# Lecture notes: a nanobody against a protein-lysine N-methyltransferase

The target is a protein-lysine N-methyltransferase from Chelicerata, and the binder is a nanobody.

Target sequence: MALSSRLSCGHVCDNSSELNPSELGTKTYWEEAYQDELSNFTNHGDVGEVWFGSKNEHRVTTWMLQHAEKASHILDIGCGNGHLLIHLAKEGFTNLTGVDFIENAVTLARKLAAKEAVVVLFEVGDILEQELPCPCFSRKYDFVLDKGTYDAISLCPDNPQEKRMHYLQVVSRILAPGGHFVIVSCNWTQEELTDHFDRELVLVDTIPTPTFSFGGSQGRSVTALVFGFKSSRVKT

Starting binder sequence: QVQLVESGGGLVRTGGSLRLSCAASGSIIRDGTVKWYRQAPGLQREWIATIKSRGGIYYASSVEGRFTGSRENEETVYLYLNNLEPEDTAVYYCEVVNYSRFQVYWGQGTQVTVSS

Computed backbone of the complex, before any changes:
């Protein structure tokens, strides 16, 4: 229920709460992107881009260093080339899993982890599948990370709201008691994400990100939030 | 909305040169991978070059050695077209995939016409 958005209009329904689709919401885009990235790495040693930039990734890893034990079980959903998890591995985290539905992304992530001499488990899996055959979705995690994957799902031209609902159901199932879901988004505000997840999760922390002023208004290019369970699963 | 502004197209004789530019204000170019495509009438859009935010530049085999990409500054990327042939006649587009904003931007296209 978009209760907070009804305060602004009452009759501006799902159109104001949905993003305009883009190619970033398609599997085809990501298949082509990681085919190119893997070729660039193999032929030229190019390690690729850091989505949302290194500064925002560093803010997430800093928060993890402050709030997670090194032995915590951590899943990164839509891990891409594994850059975030490789950084955490270098900081001493030992139970790291990345999943991506693009096979070449996982291949690249494994190669980059090998180059950096770190241990991260990478699996090919699609969180939007009904059956969830990937073993990573059969385990529980103390931390589930999402940097850009929820945004990509939201930009899909086909049934993005249904896909987001399924995504939340899976996250809720794989999150351990007392666990935290850490999300970084540039397409959704704190209020929007809080409303989206309200069925299962509650906001428990924020990761500070820069604000900017334009025309007397304040905005934020990236939102980084921490969610936990509403009920008796309060962190210990 | 932020738009990419392409320029530098025109009419040139075979063997001539042009410099195309792709520009946008703010961090759009700085934090993005710039890709160049071209499309001749009735043909599919063809990838030509990729200019990554962190340095790598890659070319399609059809233009390698003749076309050169470079970043001029945080707001502008160039594509130098040398030794142009009639087969290079097309509308040239830039696309920017901005990793900081999680957005894709396209320019309007600039016409390149190579006369024999």
């Amino acid at each position: 229920m978009a209760l907070s958005s009804r305060l602004s209009c009452g009759h501006v329904c799902d159109n104001s709460s949905e993003l305009n689709p883009s190619e970033l919401g398609t599997k085809t885009y990501w298949e082509e992107a990681y085919q190119d990235e893997l070729s660039n790495f193999t032929n030229h040693g190019d390690v690729g881009e850091v989505w949302f930039g290194s500064k925002n990734e560093h803010r997430v890893t800093t928060w993890m260093l402050q709030h997670a034990e090194k032995a915590s079980h951590i899943l990164d959903i839509g891990c891409g080339n594994g850059h975030l998890l490789i950084h955490l591995a270098k900081e001493g985290f030992t139970n790291l899993t990345g999943v991506d539905f693009i096979e070449n992304a996982v291949t690249l992530a494994r190669k980059l982890a090998a180059k950096e001499a770190v241990v991260v488990l990478f699996e090919v899996g699609d969180i939007l599948e009904q059956e969830l055959p990937c073993p990573c979705f059969s385990r529980k995690y103390d931390f589930v990370l999402d940097k850009g994957t929820y945004d990509a799902i939201s930009l899909c031209p086909d049934n993005p709201q249904e896909k987001r609902m399924h995504y939340l159901q899976v996250v809720s199932r794989i999150l351990a008691p007392g666990g935290h879901f850490v999300i970084v988004s540039c397409n959704w505000t704190q209020e929007e994400l809080t409303d989206h997840f309200d069925r299962e999760l509650v906001l428990v922390d924020t990761i500070p990100t820069p604000t900017f002023s334009f025309g007397g208004s304040q905005g934020r290019s990236v939102t980084a939030l921490v969610f936990g369970f509403k009920s008796s699963r309060v962190k210990t | 909305q932020v738009q990419l502004v392409e320029s530098g197209g025109g009419l040139v004789r075979t063997g001539g040169s042009l410099r195309l530019s792709c520009a946008a204000s703010g961090s759009i170019i700085r934090d993005g991978t710039v890709k160049w495509y071209r499309q001749a009438p009735g043909l599919q859009r063809e990838w030509i070059a990729t200019i990554k935010s962190r340095g790598g530049i890659y070319y399609a085999s059809s233009v390698e050695g003749r076309f050169t990409g470079s970043r001029e500054n945080e707001e502008t990327v160039y594509l130098y077209l040398n030794n142009l042939e009639p087969e290079d006649t097309a509308v040239y587009y830039c696309e920017v995939v901005n990793y900081s904003r999680f957005q894709v931007y396209w320019g309007q296209g600039t016409q390149v016409t190579v006369s024999s």

All structures and binding effects below come from computation; none has been measured.

**Step 1.** The replacement is R54E, in CDR2, the second of the nanobody's three binding loops (residues are numbered sequentially along each chain). Binding-wise, the R54E variant is predicted to be unchanged, so the starting design stays the template. In the template, the binder's Arg54 only grazes the target's Glu49, and the new Glu54 does the same. The side chain's charge is reversed beside an acidic residue, yet the modelled effect is negligible. The likely reason is that the contact is too slight for its charge to matter much.

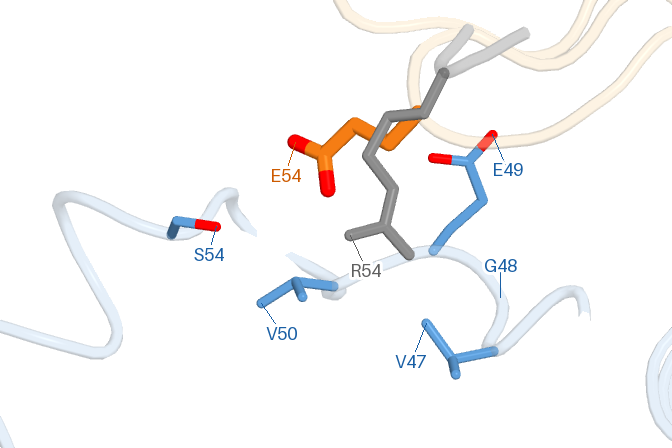
Close-up of R54E, with the old side chain in gray, the new one in orange and the target's residues, including Val47, Gly48, Glu49 and Val50, in blue. In every panel, a dashed line is a polar contact in that particular model; the text counts only contacts that most of the models share.

**Step 2.** Two replacements come together in CDR3: S100Y and F102S. The note to write beside the pair is "probably a much worse binder", as predicted, and the template stays as it was. In the template, Ser100 has only light contact with the target's Phe52, Cys186 and Val222. Phe102 is the broad hydrophobic anchor, resting against Leu24, Trp30, Trp51, Phe52, Gly148, Asp151, Ala152, Leu155 and Cys186. With both changes the model no longer settles on a trustworthy placement, so the new contacts cannot be read. Small, polar serine probably cannot fill the space of a phenylalanine ring, though the pair does not separate the two effects.

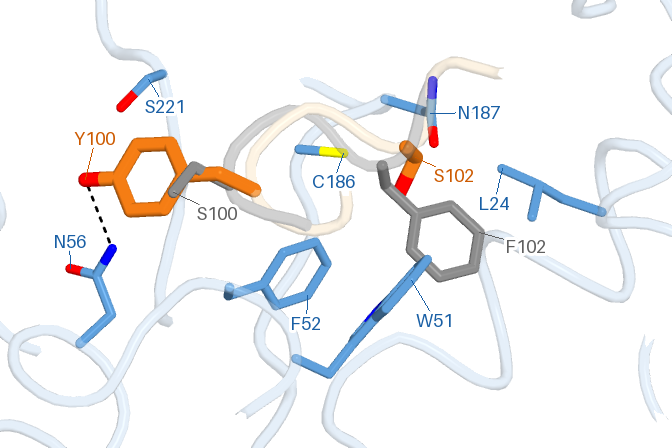
Close-up of S100Y and F102S, with target residues Leu24, Trp51, Phe52, Cys186 and Asn187 among those drawn.

**Step 3.** The replacement is Q103R, in CDR3. Probably, Q103R leaves the binder binding the target just as tightly, according to the model, and the template is kept. Gln103 hydrogen-bonds to the target's Asn187. Arg103 loses that bond and keeps only light contact with Leu24, Cys186 and Asn187. Since the bond disappears at no predicted cost, it probably contributes little here.

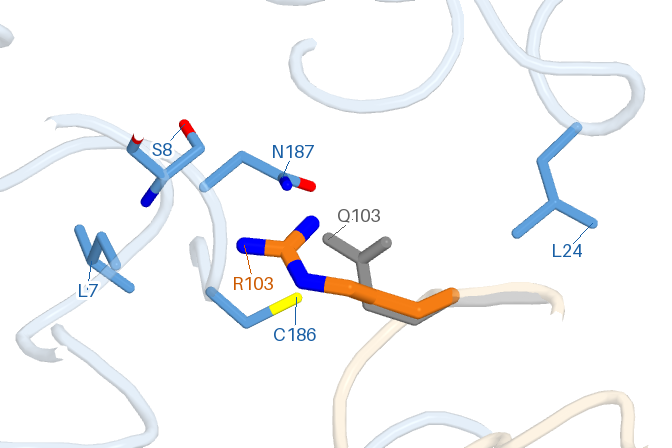
Close-up of Q103R, with target residues Leu24, Cys186 and Asn187 among those drawn.

**Step 4.** Two CDR3 replacements are made together: F102M and V104I. When introduced into this binder, they are predicted to improve binding to the target, and the double variant becomes the new template. Met102 touches fewer residues than Phe102 did: it keeps Trp51, Phe52, Gly148, Asp151 and Ala152. Ile104 rests against Glu23 and Leu24, just as Val104 did. Nearby, Val97 loses its close packing with Tyr29 and Trp51. The contact list therefore does not explain the gain. One inference is that flexible methionine and the slightly larger isoleucine fit this greasy surface better, but the credit cannot be divided between them.

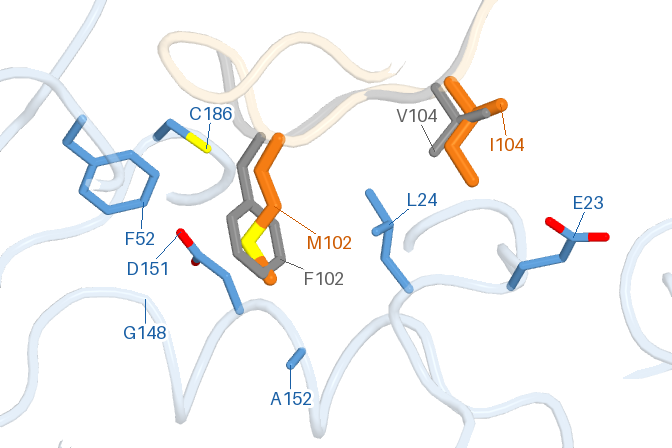
Close-up of F102M and V104I, with target residues Glu23, Leu24, Phe52, Gly148, Asp151, Ala152 and Cys186.

**Step 5.** Two more CDR3 replacements are paired: E95K and N98R. Here E95K with N98R is predicted to lower binding, and the template stands. Glu95 sits near the target's Glu23, an unfavorable meeting of like charges, and Lys95 turns it into a salt bridge. Residue 98 grazes Trp51 before and after. Elsewhere, the binder's Lys35 gains a salt bridge with Asp36, and Lys52 trades its bridge to Glu37 for one to Glu49. Ser53, however, loses both its backbone and its side-chain hydrogen bonds to Glu49. Those losses may outweigh the new charge pairs, a reminder that repairing one repulsion does not guarantee a better interface.

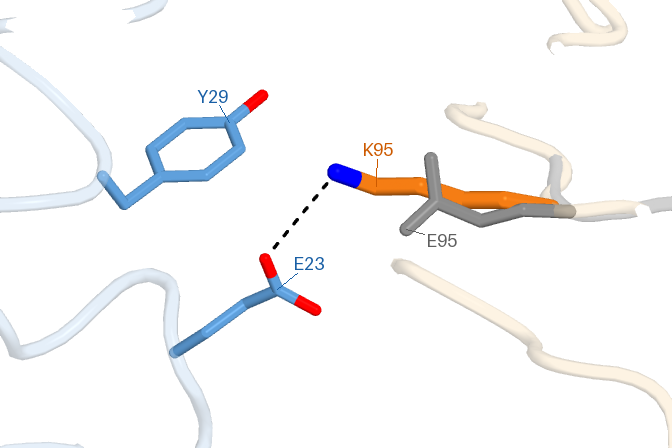
Close-up of E95K, with target residues Glu23 and Tyr29.

**Step 6.** The next pair, again in CDR3, is V97M and Y99T. The outcome for engagement of the target is, as computed, a large loss, and the template is unchanged. Val97 only brushes Leu24, Tyr29 and Trp51, while Met97 settles firmly against Trp51. Thr99 still touches Glu49 and Trp51 and keeps the backbone-to-backbone hydrogen bond with Phe52 that Tyr99 makes. Yet the binder shifts on the target, and Ser53 loses its backbone hydrogen bond to Glu49. The loss of tyrosine's aromatic ring is a plausible cause, but the two changes are not separated.

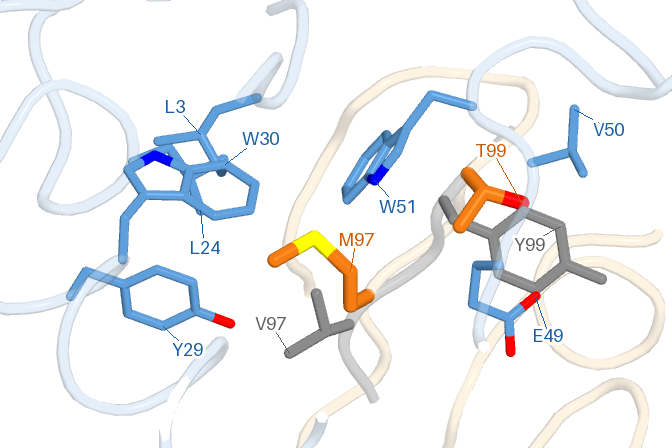
Close-up of V97M and Y99T, with target residues Leu24, Tyr29, Trp30, Glu49 and Trp51 among those drawn.

**Step 7.** The replacement is I104Y, in CDR3. Binding-wise, the I104Y variant is predicted to be impaired, and the template remains. Ile104 lies against Glu23 and Leu24; Tyr104 keeps both and adds Tyr29. Other contacts appear too: Lys35 bridges to Asp36, and Val97 packs against Tyr29 and Trp51. Glu95 also moves away from Glu23. Against this, Gly56 in CDR2 loses its backbone hydrogen bond to Asp46. The longer contact list does not account for the result; perhaps the bulkier, more polar tyrosine suits this spot less well than isoleucine.

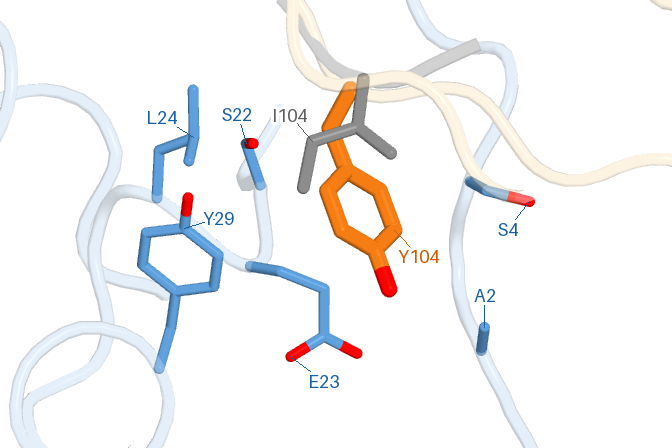
Close-up of I104Y, with target residues Ser22, Glu23, Leu24 and Tyr29 among those drawn.

**Step 8.** One replacement in CDR2, S53R, is joined by one in CDR3, Y99R. The note for this pair reads "probably a far worse binder", again by computation, and the template is retained. Ser53 makes backbone and side-chain hydrogen bonds to Glu49; Arg53 merely rests against that residue. Arg99 gains a salt bridge with Glu37 and a hydrogen bond to the backbone of Glu49, while keeping Trp51 and the backbone pairing with Phe52. Gly56 loses its hydrogen bond to Asp46. It seems that new charge pairing does not make up for what is lost, possibly including the tyrosine ring, but the pair leaves the shares unknown.

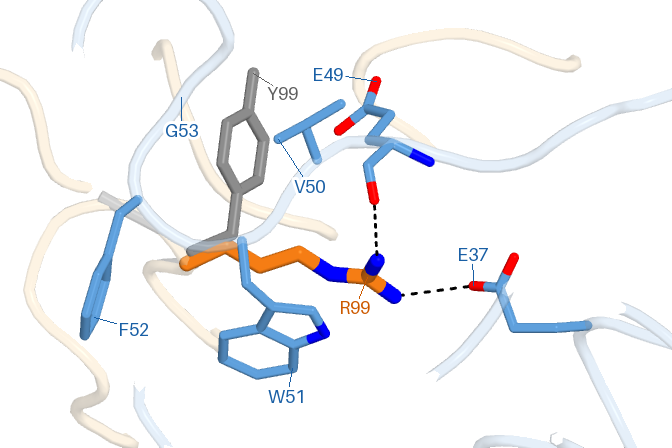
Close-up of Y99R, with target residues Glu37, Glu49, Trp51 and Phe52 among those drawn.

**Step 9.** The replacement is Y58W, in CDR2. Probably, Y58W leaves the binder binding the target less tightly, as modelled, so the template is not replaced. Tyr58 lies against Asn40 and His44 and hydrogen-bonds to Asp46. Trp58 keeps the first two contacts but not the hydrogen bond, and Gly56 loses its own bond to Asp46. Tryptophan lacks tyrosine's hydroxyl group, which likely explains at least part of the loss.

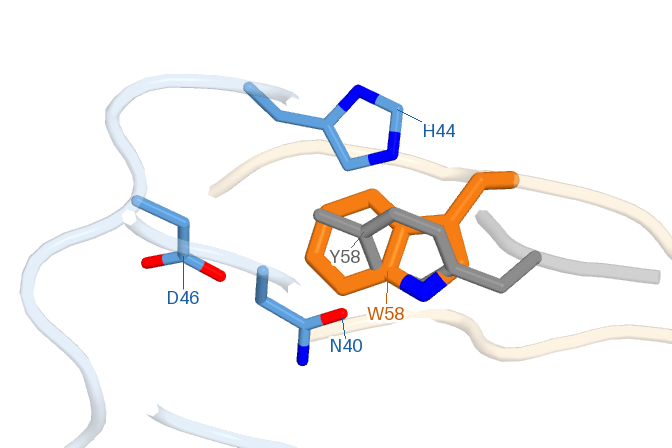
Close-up of Y58W, with target residues Asn40, His44 and Asp46.

**Step 10.** The paired replacements are G56H, in CDR2, and V97K, in CDR3. When introduced into this binder, G56H and V97K are predicted to impair binding to the target severely, and the template holds. Gly56 gives up its backbone hydrogen bond to Asp46, and His56 rests against that residue instead. Lys97 makes a hydrogen bond to Tyr29 and lies against Trp51, where Val97 made only light contact. On paper these are reasonable exchanges, so the contacts do not explain so large a loss, nor do they show which change is responsible.

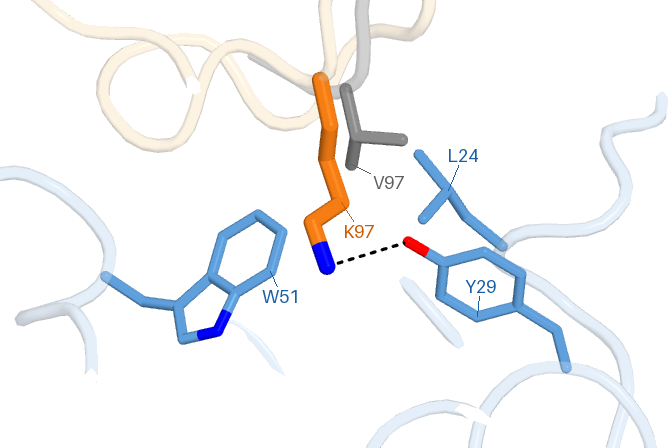
Close-up of V97K, with target residues Leu24, Tyr29 and Trp51.

**Step 11.** K52N, in CDR2, is combined with I104M, in CDR3. Here K52N with I104M is predicted to keep binding steady, and the template does not change. Lys52 forms salt bridges with Glu37 and Asp46; Asn52 retains only a hydrogen bond to Asp46. Met104 keeps Glu23 and Leu24 and adds Tyr29. Around them, Lys35 bridges to Asp36, and Arg54 bridges to Asp46 and packs against Glu49, while Gly56 loses its hydrogen bond to Asp46. The neighboring positive charges may compensate for the missing lysine.

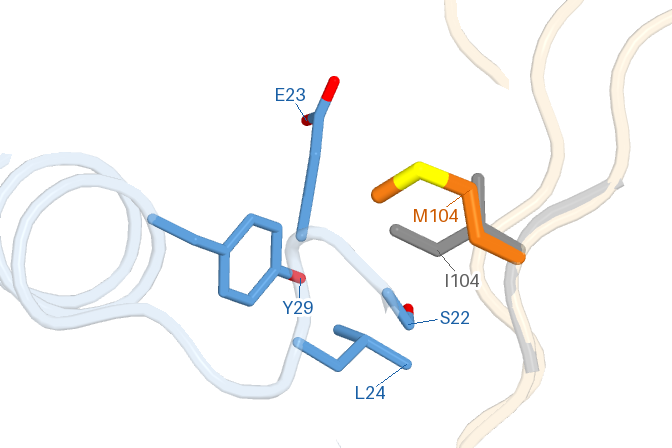
Close-up of I104M, with target residues Ser22, Glu23, Leu24 and Tyr29.

**Step 12.** S53T, in CDR2, is paired with S100N, in CDR3. The outcome of S53T and S100N for engagement of the target is a predicted improvement, and this variant becomes the template. Thr53 keeps both of Ser53's hydrogen bonds to Glu49 and also packs against it. Asn100 sits firmly against Phe52, where Ser100 made only light contact, and Met102 gains Leu155. Both new side chains are slightly larger than serine and still polar, which probably lets them add contact without giving any up. Their separate contributions remain unknown.

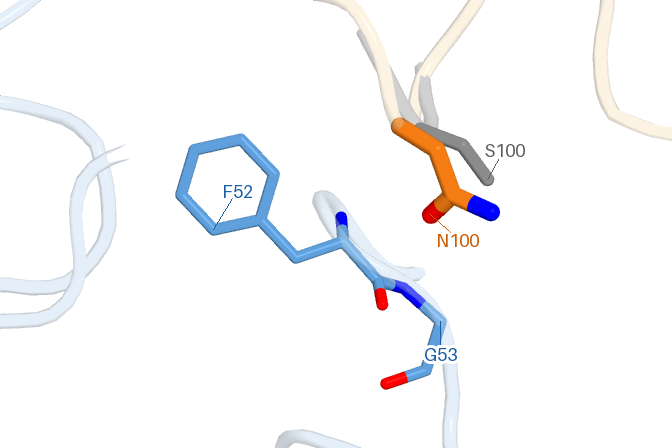
Close-up of S100N, with target residues Phe52 and Gly53.

**Step 13.** The replacement is Q103A, in CDR3. Binding-wise, the Q103A variant is predicted to be unchanged, and the template stays. In this template Gln103 only grazes Leu24, and so does Ala103. Lys52 loses its packing against Asp46, without visible consequence. A side chain with so little contact probably has little to lose when trimmed.

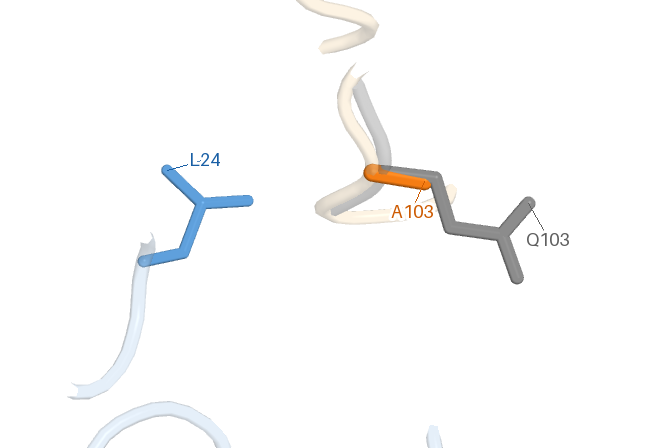
Close-up of Q103A, with target residue Leu24.

**Step 14.** Two CDR3 replacements are made: V97A and I104V. The note is "probably a much worse binder", as computed, and the template is kept. Ala97 retains a light touch on Tyr29 but loses the one on Trp51. Val104 still rests against Glu23 and Leu24, and the binder's Trp106 gains a hydrogen bond to Glu23. Both changes remove hydrophobic bulk, which may be the cause, though the contact changes look small for so large an effect and the two are not separated.

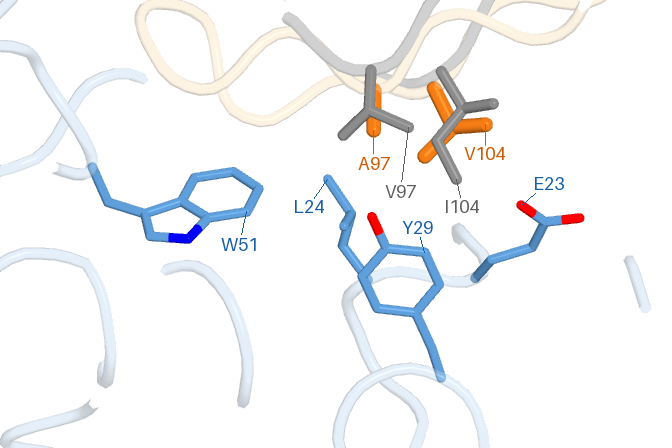
Close-up of V97A and I104V, with target residues Glu23, Leu24, Tyr29 and Trp51.

**Step 15.** The replacement is Y99V, in CDR3, made alone. Probably, Y99V leaves the binder binding the target far less tightly, in the model's estimate, and the template survives. Val99 still touches Glu49 and Trp51 and keeps the backbone pairing with Phe52, and Val97 even packs against Trp51. The listed contacts therefore do not reveal the cost. What is missing is tyrosine's aromatic ring and hydroxyl, and their loss is the likeliest reason.

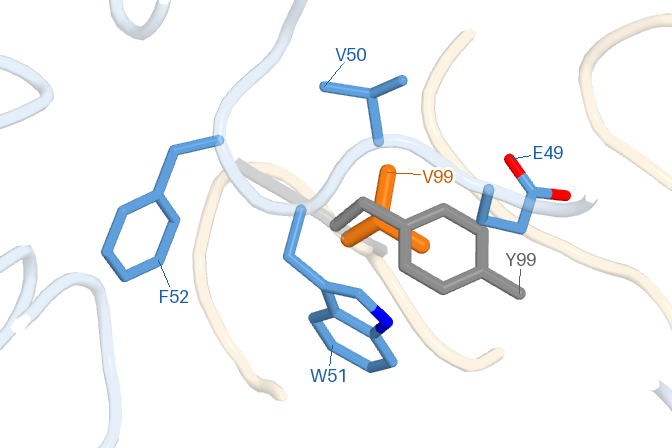
Close-up of Y99V, with target residues Glu49, Val50, Trp51 and Phe52.

**Step 16.** The replacement is G56I, in CDR2. When introduced into this binder, G56I is predicted to improve binding to the target, and it is carried forward. Gly56 makes a backbone hydrogen bond to Asp46; Ile56 loses it but packs its side chain against the same residue. Val97 gains packing with Trp51, while Lys52 loses its packing with Asp46. Glycine has no side chain to offer, so the added contact surface probably outweighs the lost bond.

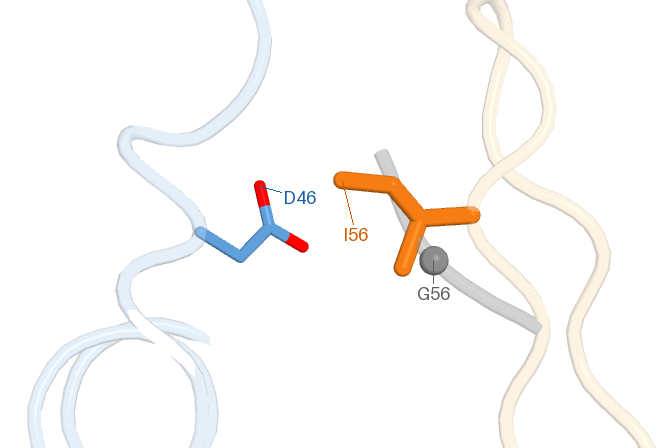
Close-up of G56I, with target residue Asp46.

The best design overall is this last template, which carries S53T, G56I, S100N, F102M and V104I. It is predicted to bind far better than the starting design, with a confidently modelled interface.

Final binder sequence: QVQLVESGGGLVRTGGSLRLSCAASGSIIRDGTVKWYRQAPGLQREWIATIKTRGIIYYASSVEGRFTGSRENEETVYLYLNNLEPEDTAVYYCEVVNYNRMQIYWGQGTQVTVSS

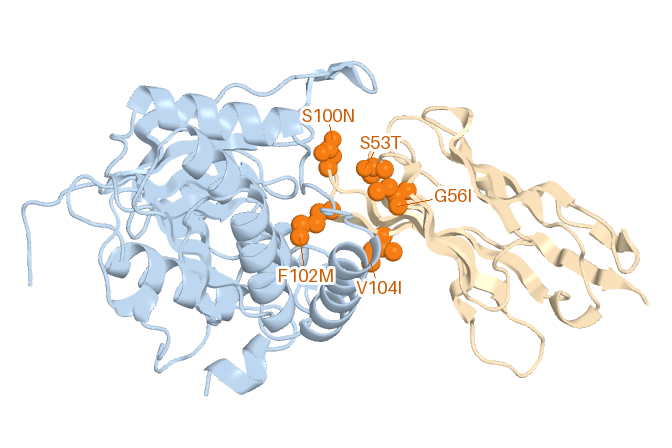
The whole final complex, with the target in pale blue, the binder in pale orange and the side chains that differ from the start as orange spheres.

**What this target wants from a binder.** The predictions favor a hydrophobic CDR3 flanked by a polar, partly positive CDR2. Tyr99 is the clearest requirement: valine alone is predicted to be very costly there, and threonine and arginine also appear only in much weaker variants. Keep the tyrosine beside Trp51 and Glu49. Position 102 calls for a large hydrophobic side chain facing Trp30, Trp51 and Ala152; methionine is favored, though it arrived with V104I, and serine is best avoided. At 104, isoleucine against Leu24 is the safest choice. Tyrosine is predicted to be worse, while the evidence on methionine and valine comes from pairs. Valine at 97 is also worth keeping, since methionine, lysine and alanine all occur in much weaker pairs, though none was tested alone.

In CDR2, the target's acidic Glu37, Asp46 and Glu49 favor hydrogen-bonding or positive partners. Tyr58 should keep its hydroxyl near Asp46, and a small hydroxyl residue suits position 53, with threonine the tentative preference. Isoleucine at 56 is favored on its own evidence. Lys52 makes sensible salt bridges but may be replaceable. Positions 54 and 103 tolerate the changes tried, so they offer little leverage. Above all, avoid trading hydrophobic or aromatic contact in CDR3 for extra charge: new salt bridges there did not bring a predicted gain.